Mutating a minibinder against a SixA family phosphatase

A loop histidine with arginines close by marks this site on the SixA phosphatase family protein from Kiloniella laminariae. The binder is an 80-residue miniprotein. All structures and outcomes are computed rather than measured, with each mutation judged by how a prediction model scores the interface.

Target sequence: MKKIFIARHASTRSALRGQEDIDRELTRKGETEAGWLGHHLQAHNDLPALILTSTANRAKETAILAREALMPELPIQTDAQLYLAPAAKIFKILHSLPEDINSVLLVGHNPGLSDFLIKATDQSGLNTETRNRLYRGLSPATLARLTSTAREWKDVLKDNTRLDQLSYPGE

Starting binder: MKTKAKIYDVDTGKEYIAYVSDKSEIAEIAKAIIEAKYDVTAIKPDPEFYKVDNTLYIRFYYKPKGSDEWNIVTFEIIKE

Here is the predicted structure of the unmutated complex.
């Protein structure tokens, strides 16, 4: 059984003059949201074996701050393929995960994360409020919890992967 | 006056109401709202549609100045 945690990076400043999108930084609100993400995972006993993040500063900062609040020794890996990745690439990244882990926190971007959740998960167990939130799109630092019955990462697909919960900062 | 639509901006969390009669009107309203509220560099011409139970979700995407990430504005239309 695989546990998959999906988080959109936290609230981010617009690019400064001459700053590239990949270098945009979290707001102070975003730093608080990232801390919440780690505390929320800890409070639910949701301990990923690996944190995988986009190379964008805003995603790395979200991952680092979340790890500090969750368990500082958890490994973080950056993956350039997660930067503004479409849903299909998120599938491929999950399918490439090492088989000695059974849980991951993935920190990435819209719209690919939102599209992935809609296309890649069984939603039949969601209440109406949570389903409405899913179809509206992921706000900053939104956490999705997925459970897959796949034995191997390469076998993760919609029919064996359930969206269990969406959680929002300040709730 | 036709159908009430709830409009939700994913990045700001703001909600507001519009009244729409057809899909082309929704696209014009969404474009006007986005252009009035943001310094945008791109708007995707083709929205995405999701029908779930009695609710039609119509997603629009835009790039604000200083971002390469697409922001989402969603129209929620509930059959009366």
């Amino acid at each position: 059984m695989k546990k998959i945690f999906i988080a959109r990076h936290a609230s981010t400043r617009s690019a400064l003059r001459g700053q590239e999108d990949i270098d945009r930084e979290l707001t102070r609100k975003g730093e608080t949201e990232a801390g919440w993400l780690g505390h929320h995972l800890q409070a639910h006993n949701d301990l990923p074996a690996l944190i995988l993040t986009s190379t964008a500063n805003r995603a790395k900062e979200t991952a680092i701050l979340a790890r500090e609040a969750l368990m500082p020794e958890l490994p973080i890996q950056t993956d350039a393929q997660l930067y503004l990745a479409p849903a299909a690439k998120i599938f491929k990244i999950l399918h490439s995960l090492p088989e000695d882990i059974n849980s991951v926190l993935l920190v990435g971007h819209n719209p690919g994360l939102s599209d992935f959740l809609i296309k890649a998960t069984d939603q039949s167990g969601l209440n109406t409020e949570t389903r409405n939130r899913l179809y509206r799109g992921l706000s900053p630092a939104t956490l999705a919890r997925l459970t897959s019955t796949a034995r191997e990462w390469k076998d993760v697909l919609k029919d064996n992967t359930r969206l269990d919960q969406l959680s929002y900062p300040g709730e | 006056m036709k159908t009430k639509a709830k409009i939700y901006d994913v990045d700001t969390g703001k909600e507001y109401i519009a009244y729409v009669s057809d899909k082309s009107e929704i696209a014009e309203i969404a474009k006007a709202i986005i252009e009035a509220k943001y310094d945008v560099t791109a708007i995707k011409p083709d929205p995405e549609f999701y029908k779930v139970d009695n609710t039609l979700y119509i997603r629009f995407y835009y790039k604000p100045k200083g971002s390469d990430e697409w922001n989402i504005v969603t129209f929620e239309i509930i059959k009366e």

The histidine is target H9. In the starting model, binder E69 reaches it from a loop and forms salt bridges with target R8 and R58. The binder's strands cover a neighbouring helical surface, where binder Y50, V52 and Y57 rest against target Y135, and binder K6, Y8, E15, T74 and E76 surround target R136. This design is the current lead at the outset.

The first variant, W70Y, leaves the score essentially unchanged. The binder's loop tryptophan lies against target P111, and tyrosine does the same, while neighbouring binder E69 picks up packing with target N110. Either aromatic ring seems able to cover the proline. W70 stays.

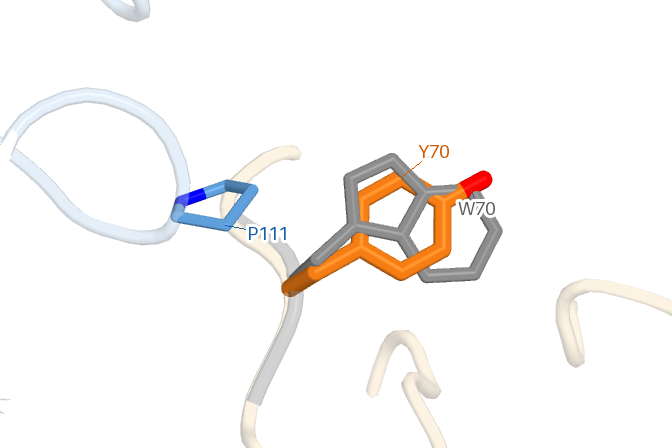
Binder mutation W70Y beside target P111, with the old side chain in gray, the new one in orange and the target in blue. The close-ups each come from a single predicted structure, whose polar contacts are dashed; only those that persist from model to model count as bonds in the text.

V52I, in binder strand 4, is predicted to destabilize the complex severely. Valine sits against target R131 and Y135, and isoleucine keeps both while also reaching N132. Farther off, binder Y8 loses its contact with target R136, and binder V10 moves from target G137 to R136. One reading is that the extra methyl group does not fit without disturbing how the sheet sits, a cost that new hydrogen bonds to target T128 and D115 fail to offset.

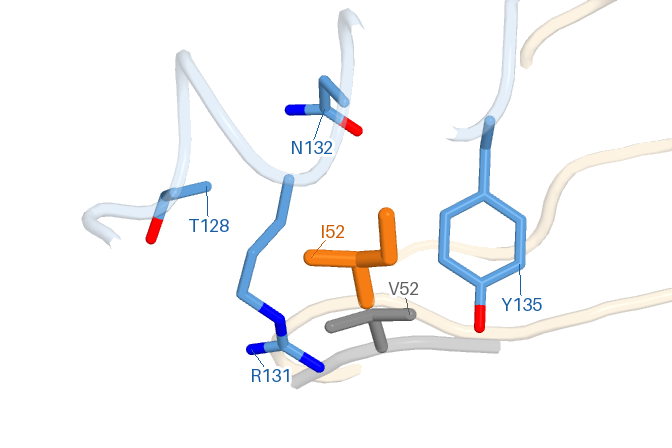
Binder mutation V52I with target T128, R131, N132 and Y135.

With E76R, in strand 6, the modelled interface deteriorates sharply. The glutamate forms a salt bridge with target R136, whereas the arginine finds no stable partner, and binder Y8 again comes away from R136. The likely cause is the charge reversal, which removes an attraction and puts a positive side chain near a positive target residue. The starting design remains the current lead.

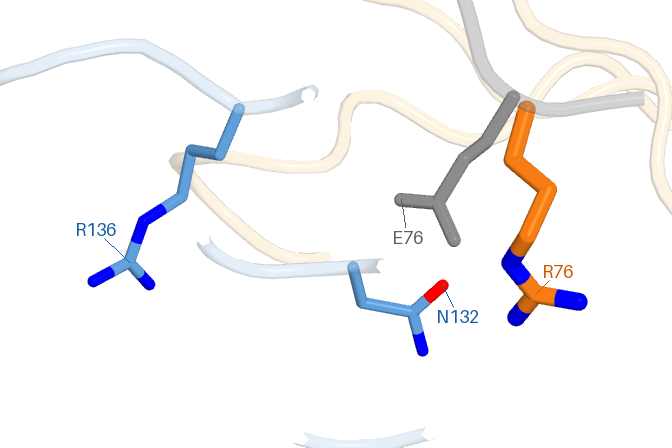
Binder mutation E76R with target N132 and R136.

T74L, on the same strand, is expected to reduce affinity. Threonine lies against target R136 and hydrogen bonds to its backbone. Leucine cannot make that bond and spreads across target N132, Y135 and R136. Binder D11 gains a salt bridge with target R136, but binder Y8 loses its packing there. The larger side chain may crowd this spot, though this variant alone cannot separate added bulk from the missing hydroxyl.

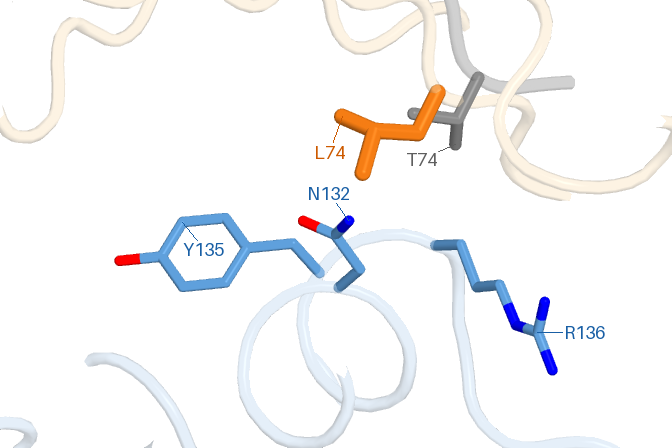
Binder mutation T74L with target N132, Y135 and R136.

K6E, in strand 1, is predicted to stabilize the complex. The lysine holds a positive charge close to target R136. The glutamate only grazes that arginine, so the gain probably comes from relieving repulsion and making the local charge more complementary, without the need for a firm new contact. K6E is carried forward in the current lead.

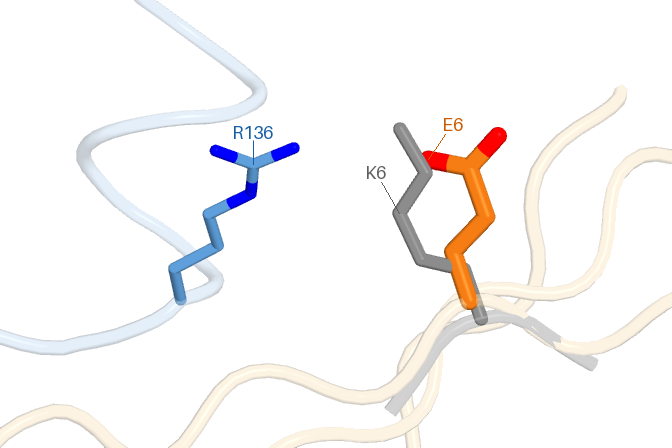
Binder mutation K6E with target R136.

The loop variant G66S is far inferior to the current lead by the score. The glycine backbone hydrogen bonds to the backbone of target A15 and to target R24. With serine, the model cannot place the binder reliably, so there are no new contacts to interpret. Glycine allows backbone angles and close approaches that other residues resist, and this loop may depend on that freedom. G66 is retained.

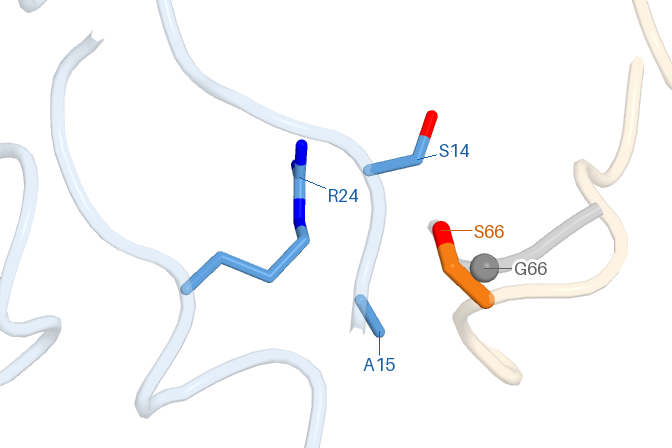
Binder mutation G66S, laid onto the earlier design's pose, with target S14, A15 and R24.

With V10S, in the loop after strand 1, the modelled interface improves. In the current lead, valine rests on the target loop formed by G137, L138 and S139. Serine gives up that packing, and its backbone hydrogen bonds to target R8, while binder T74 gains a hydrogen bond to the backbone of target Y135. Since the new bond at position 10 uses the main chain, the smaller, polar residue may help by letting the loop settle nearer R8. The current lead becomes K6E/V10S.

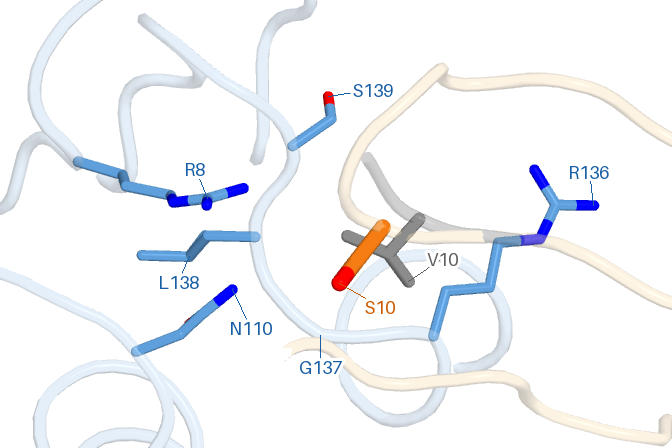
Binder mutation V10S with target R8, N110, R136, G137, L138 and S139.

S67T makes no appreciable difference to predicted affinity. The loop serine hydrogen bonds to target R24, and threonine keeps that bond and adds one to target D21. The shared hydroxyl presumably preserves the role of the position, and the added bond brings no evident benefit. The mutation is not kept.

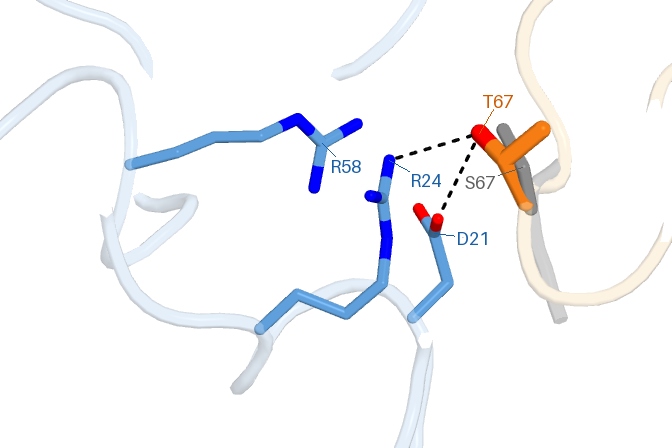
Binder mutation S67T with target D21, R24 and R58.

N71Y, in strand 6, scores about level with the current lead. Asparagine hydrogen bonds to target R8, whereas tyrosine only brushes R8 and R24. Binder S67 also loses its bond to target R24, while binder R59 gains one to target S114. These changes may cancel, or each may matter little. N71 stays.

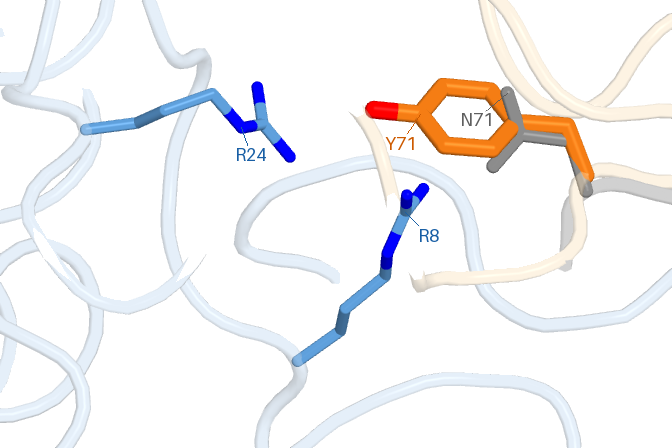
Binder mutation N71Y with target R8 and R24.

E69L is expected to reduce affinity greatly. In the current lead, this loop glutamate pairs with target R8 and R58 and hydrogen bonds to target H9, H109 and the backbone of N110. Leucine retains only the packing against target L84. The binder shifts, losing contacts with target P111, R24 and D21 while gaining others at S114, I118 and K119. A pocket lined with arginines and histidines suits an anion, and a hydrocarbon side chain probably leaves its charges and hydrogen bond donors unsatisfied.

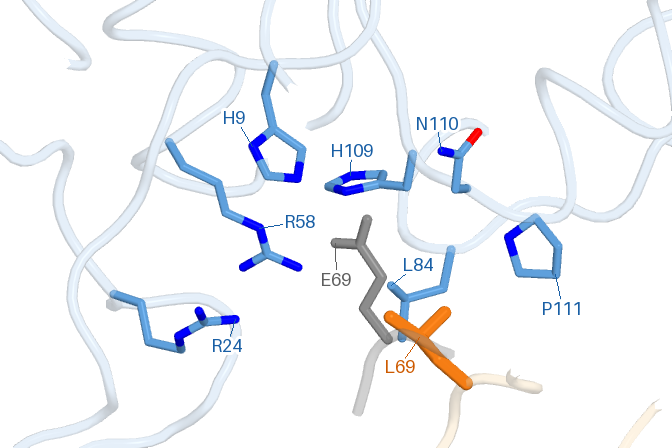
Binder mutation E69L with target H9, R24, R58, L84, H109, N110 and P111.

With Y57H, in strand 5, the modelled interface neither improves nor deteriorates. Tyrosine hydrogen bonds to target R131 and N132 and lies against N132 and Y135. Histidine keeps all of this except the bond to R131. Elsewhere, binder Y8 and D53 gain hydrogen bonds, while binder E15 loses its salt bridge and T74 its bonds to the target backbone. A smaller polar ring appears adequate, but the current lead keeps Y57.

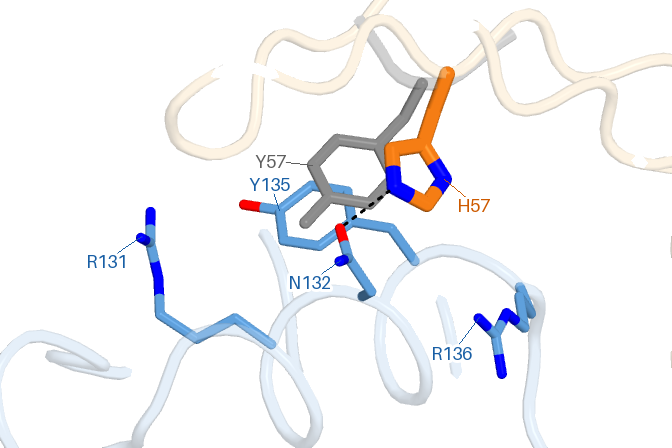
Binder mutation Y57H with target R131, N132, Y135 and R136.

E76D is predicted to leave the complex about as stable as before. Like glutamate, aspartate touches target N132 and forms a salt bridge with target R136, and binder E6 now pairs with that arginine too. Set beside E76R, this suggests that the sign of the charge matters more here than the length of the side chain. E76 is retained.

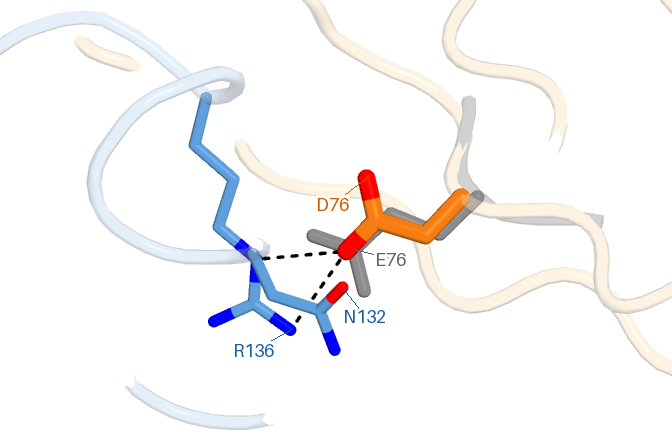
Binder mutation E76D with target N132 and R136.

T74A is neutral by the score. Alanine still touches target R136 but loses the threonine's hydrogen bonds to the backbone of target Y135 and R136. Those bonds therefore look dispensable, and bulk becomes the likelier explanation for T74L, although that mutation belongs to a different background, the starting design. The current lead is unchanged.

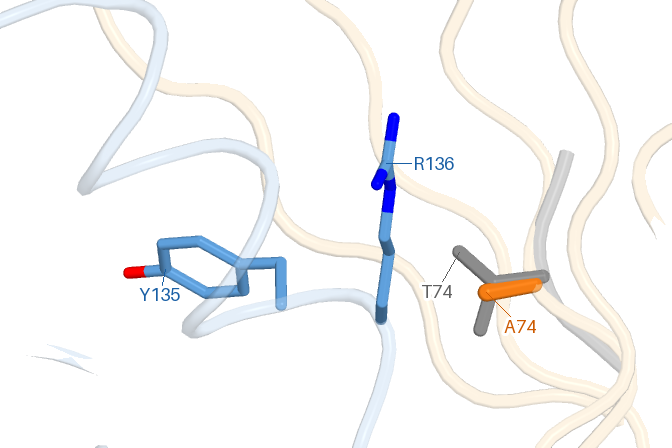
Binder mutation T74A with target Y135 and R136.

E69S is predicted to destabilize the complex. Serine keeps the hydrogen bond to the backbone of target N110, but the salt bridges to target R8 and R58 and the bonds to H9 and H109 disappear. The binder again shifts, and its S67 and D68 lose their hydrogen bonds to target R24 and D21. The penalty is milder than with leucine, perhaps because a small polar group is less out of place, yet neither substitutes for the carboxylate.

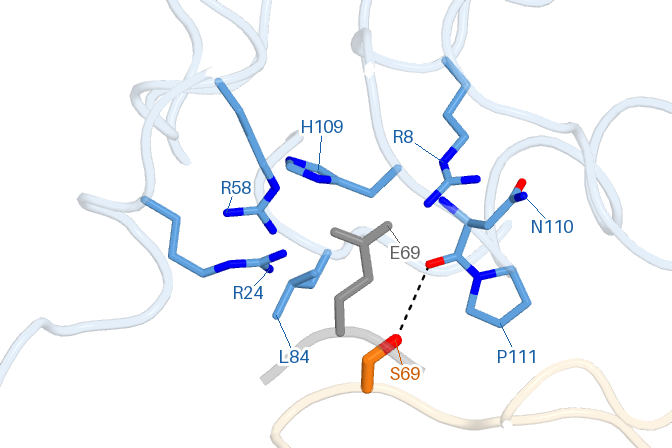
Binder mutation E69S with target R8, R24, R58, L84, H109, N110 and P111.

For S10N, expected affinity holds roughly steady. The serine's backbone bond to target R8 gives way to an asparagine that lies against target L138 and hydrogen bonds to its backbone. Binder E15 and T74 lose polar contacts with target R136. Serine and asparagine thus fare alike through different contacts, which suggests that polarity at this position may count for more than the particular bond to R8. S10 stays.

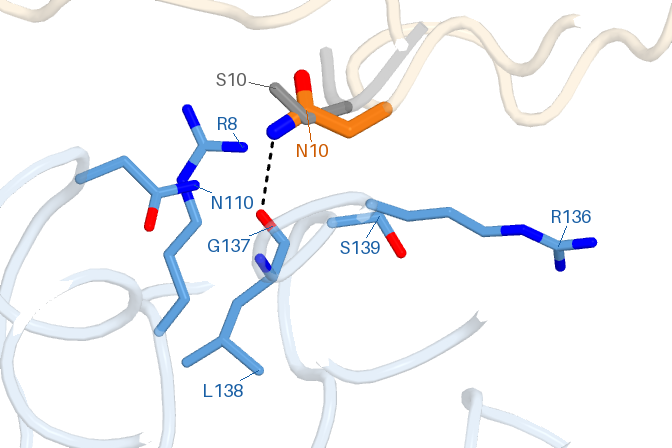
Binder mutation S10N with target R8, N110, R136, G137, L138 and S139.

The best design overall is K6E/V10S. It is superior to the starting binder by the score, and its interface is predicted with confidence.

Final binder: MKTKAEIYDSDTGKEYIAYVSDKSEIAEIAKAIIEAKYDVTAIKPDPEFYKVDNTLYIRFYYKPKGSDEWNIVTFEIIKE

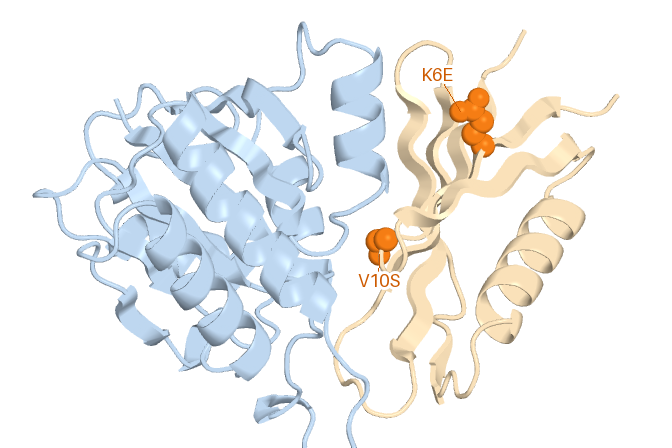
The whole final complex, with the target in pale blue, the binder in pale orange and the side chains changed by K6E/V10S as orange spheres.

The predictions favor a binder that answers this target's positive charges. Binder position 69 is best left as glutamate, reaching into the pocket of target R8, H9, R58 and H109. Near target R136, they favor an acid of either length at binder position 76 and glutamate over lysine at position 6. In the binder's loops, they favor glycine at 66 and a small polar residue, serine or asparagine, at 10.

Along the target's helical surface, the predictions favor compact side chains: valine at binder position 52, and threonine or alanine at 74. There is more latitude at binder positions 57, 67, 70 and 71, where the replacements tried make little difference. The things to avoid are positive charge beside target R136, extra bulk at binder positions 52 and 74, a side chain at 66, and loss of the carboxylate at 69.